Comparing variants of a minibinder against a fasciclin domain-containing protein

The target is a fasciclin domain-containing protein from an unclassified Sphingopyxis.

Target sequence: MTRVKRFATPFLATALFGMTLLPGAAIGQEAQPQVTTSEVGGATLYSNWNIVQNATKSPLHKTLIKAISSAGLVEELSAPGPFTLFAPTDKAFAAIPKMSGWLMNPANSAALVEVLNFHVVPGRLTAADLYKRIKAGGGSAVLTTVAGEDLKLTEVQGNIKIEGTQGSVGFVTETDVEQSNGMIHVINGVLMPTMG

Starting binder sequence: MNLFQVFFKLNGLFNEAMFAAESLADHKDEAPYDFADRLLDELDRQIEDTMNMADITDEERREVKEYIDGRMEELIATLEEKIAEVLAAQ

Here is the predicted structure of the unmutated complex.
């Protein structure tokens, strides 16, 4: 009996023992690394792309992407987060043409940064999470934004209404647009923080 | 209310009205034209109240009225579309 035989052979018997520890689920279970897709304005968005990448591809968010770029927030919104972005459509910006024009003037970039940050909430919040918070809050929920001011969320006819300040309102029209660094919910109105 | 506050308030009113118009089919208890008439009547009163609180110049007031007219035209077009969809499904 040589010392070499002792070390090579015993591991084969141990390997057979491992079959008794396996619930079949561990071997047959699918990993969850798959990319999911969302359809926004006829474009396909990808869950493994970040907020900025997907917003750039969206045909409904050309104004928002221009605003993010003008405000110098591309790197911030590309960071790991996670972030939830309430993303106003181009129609939403067109509905406030005087304010939209004023915000896009480079002289007013500090205000644009504040408005954009008011659309961003820390964390990955699904529509289900938002409805749950509204119910738990007795019909309303408060979300503190990256701008440090609050959004008020209520349910109206089964949909989420988001209130900013000074009468600004957006309704969620598309939910759960998954991002590598967070979540996008599409809204039909621009949310305005306190501006004075 | 200054000019920006007036625009924010009006945009909020029109966003709520537009949402209600797009949800018209969910109001099965009511004839579509009766729903639209009540929606527009309520909105007209809210717009009047807003404009009565406005502290803006005559030039600014003309600007706001043009904005109201454009938003109202869009809302009415949406109401007509949704009414037509409901009536066609009958």
């Amino acid at each position: 009996m040589t010392r070499v035989k002792r070390f090579a052979t015993p591991f084969l018997a141990t390997a057979l023992f491992g079959m008794t520890l396996l619930p079949g689920a561990a071997i047959g279970q699918e990993a969850q690394p798959q990319v999911t897709t969302s359809e926004v304005g006829g474009a396909t968005l990808y869950s493994n792309w970040n907020i900025v990448q997907n917003a750039t591809k969206s045909p409904l968010h050309k104004t928002l992407i221009k605003a993010i770029s003008s405000a110098g927030l591309v790197e911030e919104l590309s960071a790991p987060g996670p972030f939830t972005l309430f993303a106003p459509t181009d129609k939403a910006f067109a509905a406030i043409p005087k304010m939209s024009g004023w915000l896009m003037n480079p002289a007013n970039s500090a205000a644009l940064v504040e408005v954009l940050n008011f659309h961003v909430v820390p964390g990955r919040l699904t529509a289900a999470d938002l409805y749950k918070r509204i119910k738990a809050g007795g019909g309303s929920a408060v979300l503190t934004t990256v701008a440090g001011e609050d959004l008020k969320l209520t349910e109206v006819q089964g949909n989420i209404k988001i209130e900013g300040t000074q009468g600004s309102v957006g309704f969620v029209t598309e939910t759960d647009v998954e991002q590598s660094n967070g979540m996008i919910h599409v809204i039909n109105g621009v949310l305005m923080p306190t501006m004075g | 209310m200054n000019l920006f506050q007036v625009f924010f308030k009006l945009n909020g009113l029109f966003n709520e009205a537009m949402f209600a118009a797009e949800s018209l089919a969910d109001h099965k208890d009511e004839a579509p034209y009766d729903f639209a008439d009540r929606l527009l009547d309520e909105l007209d009163r809210q717009i009047e109240d807003t404009m009565n609180m406005a502290d803006i110049t005559d030039e600014e007031r003309r600007e706001v009225k043009e904005y109201i007219d454009g938003r109202m035209e869009e809302l009415i077009a949406t109401l007509e579309e949704k009414i037509a969809e409901v009536l066609a499904a009958q």

Nothing here is measured at the bench; all structures and effects on binding are computed predictions.

The first variant makes the replacement F7->N in the starting design, our initial template. F7, in the binder's first helix, rests against the target's K98. For this variant, the interface is predicted to hold about as well as before. N7 keeps no steady contact with the target, and the binder's F19, E63 and Y67 each lose some packing. The ring at position 7 appears dispensable, but removing it brings no gain, so the template keeps F7.

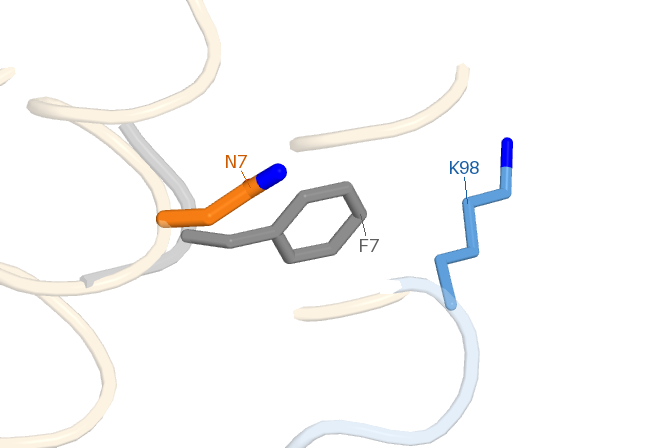
F7->N beside target K98, with the old side chain in gray, the new one in orange and the target in blue. Here and below, any dashes link polar atoms that lie close in one sampled model; some don't hold up in repeat predictions, and the text doesn't count them.

Next comes Y67->M, in the binder's third helix. Y67 lies against the target's A95 and P97 and hydrogen-bonds to the backbone of A95. Built into the template, the replacement is predicted to loosen binding. The variant cannot be placed reliably on the target, so its contacts are unknown. Methionine has neither a ring nor a hydroxyl, and either loss could matter. Y67 stays.

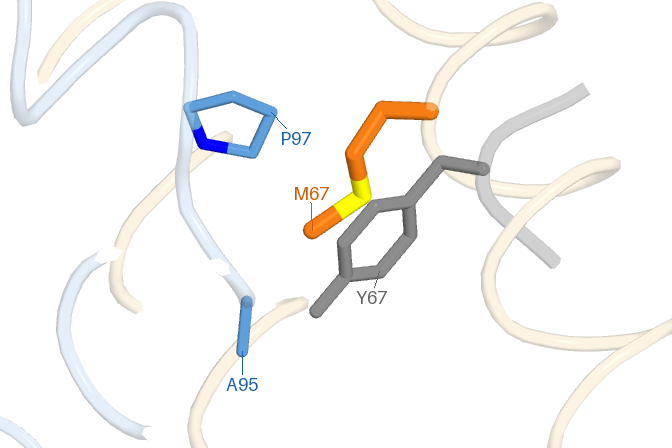
Y67->M, with target A95 and P97.

The replacement S23->H alters a first-helix serine of the binder that has no steady contact with the target. The modelled complex is likely tighter than the template's. H23 just grazes the target's Q157 and N159, while the binder's Y67 loses its packing against target A95. The longer side chain may help by reaching polar groups that serine cannot, though such light contact is a thin explanation. This variant becomes the template.

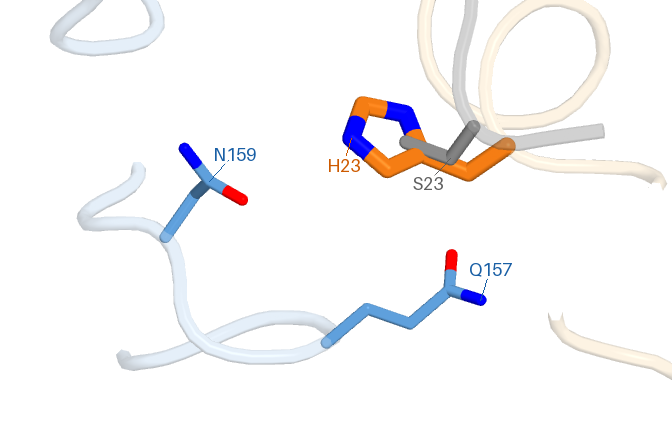
S23->H, with target Q157 and N159.

In the binder's third helix, E74->Q replaces a glutamate that forms a salt bridge with the target's K91. The predicted interaction is essentially undisturbed by the change. The neutral Q74 finds no lasting partner, which suggests that the bridge contributes little, as is common for charge pairs exposed to water. The template keeps E74.

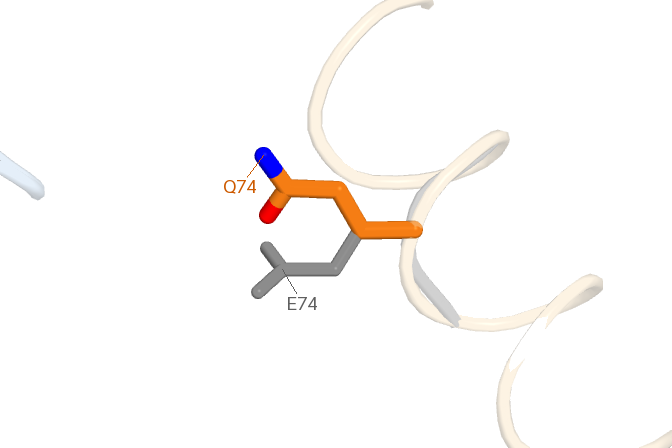
E74->Q, with the old binder laid onto the new pose and no target residue near enough to be drawn.

H27->Q falls in a binder loop, where the histidine hydrogen-bonds to the target's Q157. Should this replacement be made, recognition of the target is expected to continue much as before. Q27 only brushes Q157, so the original hydrogen bond seems to count for little. H27 is retained.

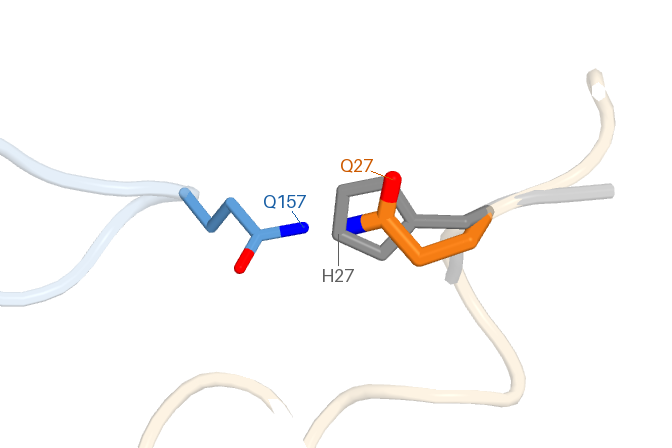
H27->Q, with target Q157.

The next variant carries E63->R in the binder's third helix. E63 lies along the target's K98 and forms a salt bridge with it. Summed up briefly, the prediction is much worse. R63 puts a positive charge close to the positive K98, and exchanging attraction for repulsion probably explains the large loss. The variant does not separate the cost of losing the bridge from that of adding the like charge. E63 stays.

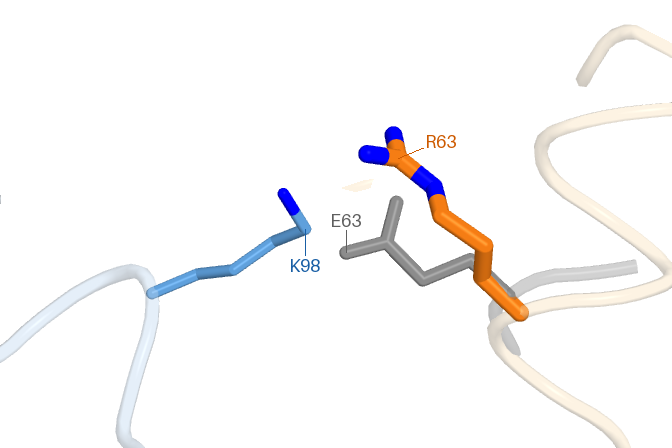
E63->R, with target K98.

H27->R returns to the binder's loop histidine and its hydrogen bond with target Q157. For this variant, the interface is computed to bind about the same as the template's. Like glutamine, arginine makes only glancing contact with Q157. Two different side chains now give up the bond at no evident cost, suggesting a tolerant position. The template is unchanged.

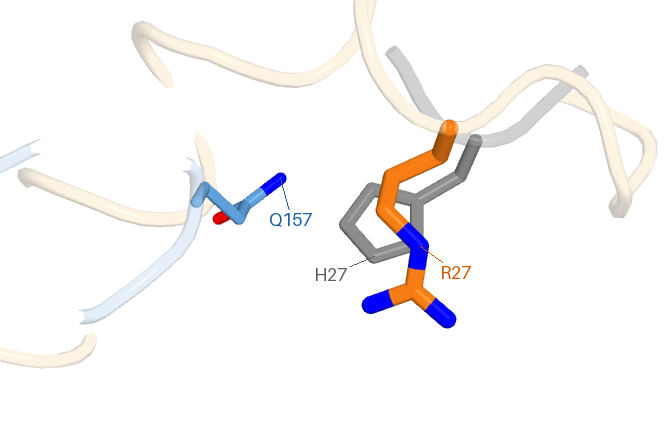
H27->R, with target Q157.

In the binder's first helix, E16->D shortens a glutamate that touches the target's K161 and pairs with its charge. Introduced into the template, the replacement preserves predicted binding. D16 loses the packing against K161 but keeps the salt bridge, so the exact length of the acid seems unimportant. The template keeps E16.

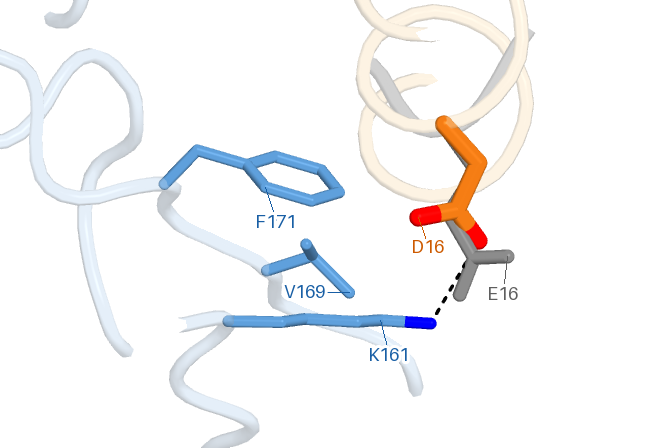
E16->D, with target K161, V169 and F171.

Further along that helix, F19->D replaces a ring that sits against the target's V156, Q157, N159 and F171. The complex bearing D19 is predicted to be looser than the template's. The aspartate hydrogen-bonds to N159 and still touches F171, but no longer reaches V156 or Q157. A small charged group probably covers this partly nonpolar patch too poorly for one hydrogen bond to compensate. The replacement is not carried forward.

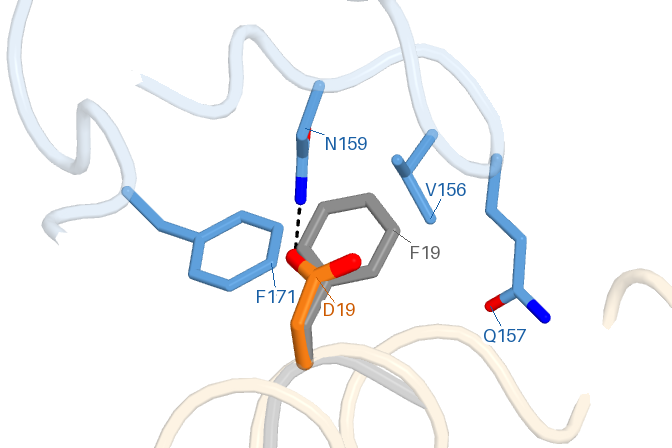
F19->D, with the old binder laid onto the new pose and target V156, Q157, N159 and F171 drawn.

F19->H starts from the same binder phenylalanine, lying against target V156, Q157, N159 and F171. With this replacement, the modelled interaction is greatly reinforced. H19 touches those same residues, and the binder's H23 now settles against Q157. A smaller, more polar ring may suit the amides of Q157 and N159 while still covering V156 and F171, although such similar contacts do not fully explain so large a gain. The template now carries H19 and H23.

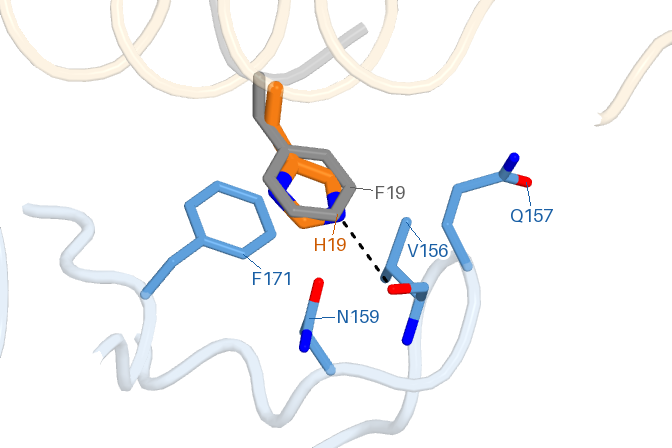
F19->H, with target V156, Q157, N159 and F171.

The next replacement is H23->N. In the current template, H23 leans on the target's Q157 and hydrogen-bonds to its N159. If asparagine takes its place, predicted recognition remains about the same. N23 stays against Q157 and trades the bond with N159 for a backbone-mediated hydrogen bond to Q157. Either polar side chain appears able to engage this spot. H23 is retained.

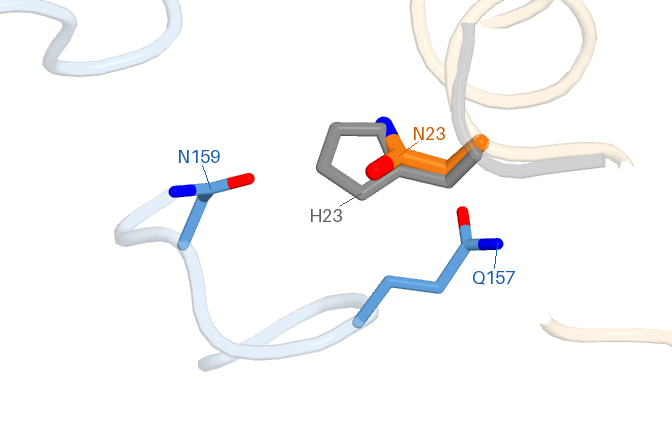
H23->N, with target Q157 and N159.

H19->Y exchanges the binder histidine that contacts target V156, Q157, N159 and F171 for another ring. In short, the computed result is far worse. Y19 touches N159 and F171 and hydrogen-bonds to N159, but leaves V156 and Q157. The binder's H23 also loses its hold on both Q157 and N159. The longer tyrosine may not fit without disturbing that neighbor and, as with aspartate, a bond to N159 apparently cannot make up for covering less of the patch. H19 stays.

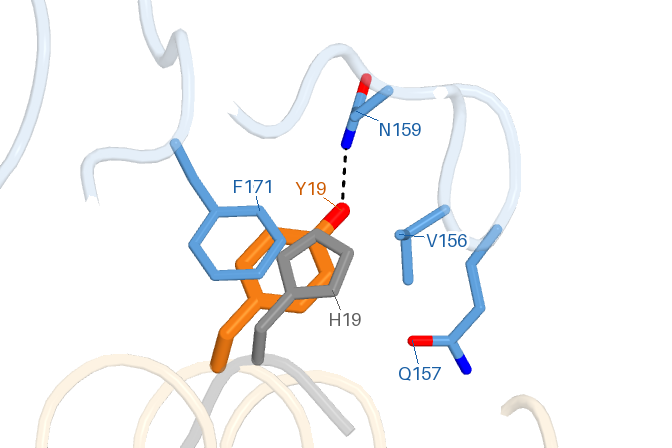
H19->Y, with target V156, Q157, N159 and F171.

Near the start of the binder's first helix, F8->T replaces a ring nestled against the target's I96, M99, V190 and M192. For this variant, the interface is predicted to bind better. T8 keeps M192 and meets the target's Q166 and S168. The binder's F4 gains contact with target M192 and M195, and its F7 with target M99, while its E16 loses packing against target K161 and F171. The smaller residue plausibly suits its new polar neighbors and lets the nearby binder rings settle onto the methionines. T8 joins H19 and H23 in the template.

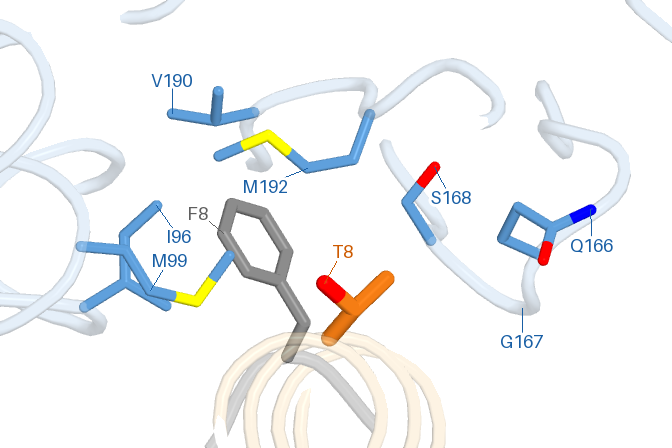
F8->T, with target residues including I96, M99, Q166, S168, V190 and M192.

One turn along the helix, G12->W replaces a binder glycine that only skims the target's G167 and V169. The complex bearing W12 is predicted to be far looser than the template's. No dependable binding arrangement emerges, so there are no new contacts to examine. The helix probably passes too close to the target strand here to admit so bulky a side chain. G12 stays.

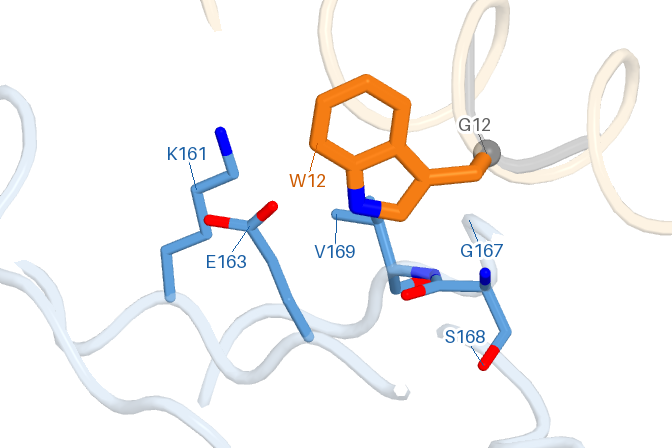
G12->W, with the variant laid onto the earlier design's pose and target K161, E163, G167, S168 and V169 drawn.

F4->W enlarges a first-helix ring of the binder that contacts the target's M99, W102, M192 and M195. The change leaves the computed interaction about as strong as before. W4 keeps all those partners and adds the target's L103. This hydrophobic patch seems to have room for a larger ring without rewarding it, and the template keeps F4.

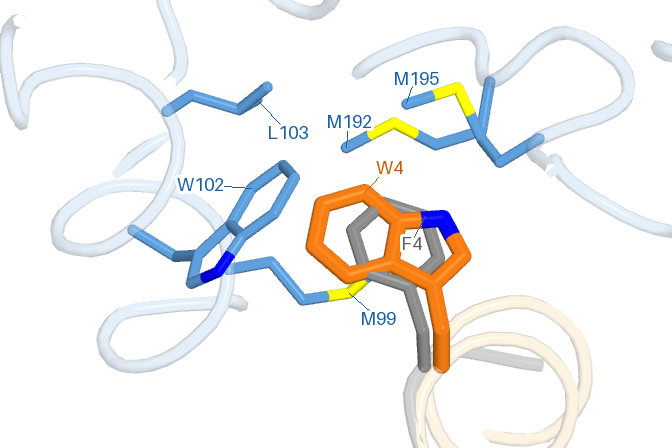
F4->W, with target M99, W102, L103, M192 and M195.

The best design in the series combines F8->T, F19->H and S23->H. It is predicted to bind far better than the starting design, and its interface is modelled with confidence.

Final binder sequence: MNLFQVFTKLNGLFNEAMHAAEHLADHKDEAPYDFADRLLDELDRQIEDTMNMADITDEERREVKEYIDGRMEELIATLEEKIAEVLAAQ

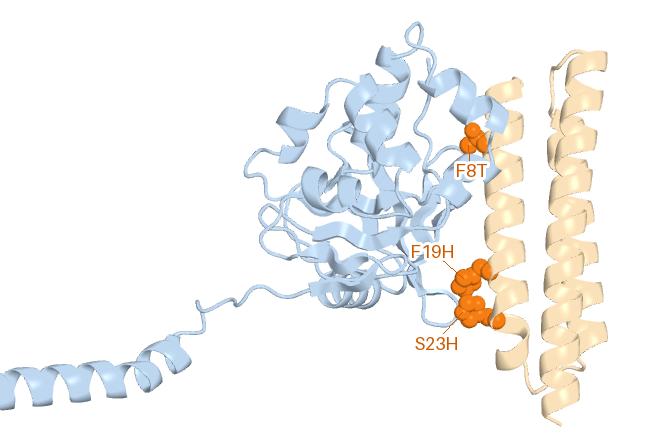
The whole final complex, with the target in pale blue, the binder in pale orange and the side chains that differ from the start as orange spheres.

Against this target, the predictions favor a binder whose first helix spans a methionine-rich patch and a more polar one. At the former, they favor a ring at binder position 4, phenylalanine or tryptophan, against target M99, W102, M192 and M195, with the small, polar threonine preferred to phenylalanine at position 8. At the latter, they favor histidine at binder position 19, which in the final model covers target V156, Q157 and F171 and hydrogen-bonds to N159, supported by histidine or asparagine at position 23.

Between the patches, glycine suits binder position 12, and either acid at position 16 pairs with target K161. The binder's N11 touches target I96, its N15 bonds to the backbone of target V169 and, further along, its D26 bonds to target Q157, but these positions are untested. On the binder's third helix, the predictions favor glutamate at 63, opposite target K98, and tyrosine at 67, bonded to the backbone of target A95. Binder positions 7, 27 and 74 tolerate the replacements tried. What the predictions argue against in the binder is tryptophan's bulk at 12, aspartate or tyrosine at 19, a positive charge at 63 and methionine at 67.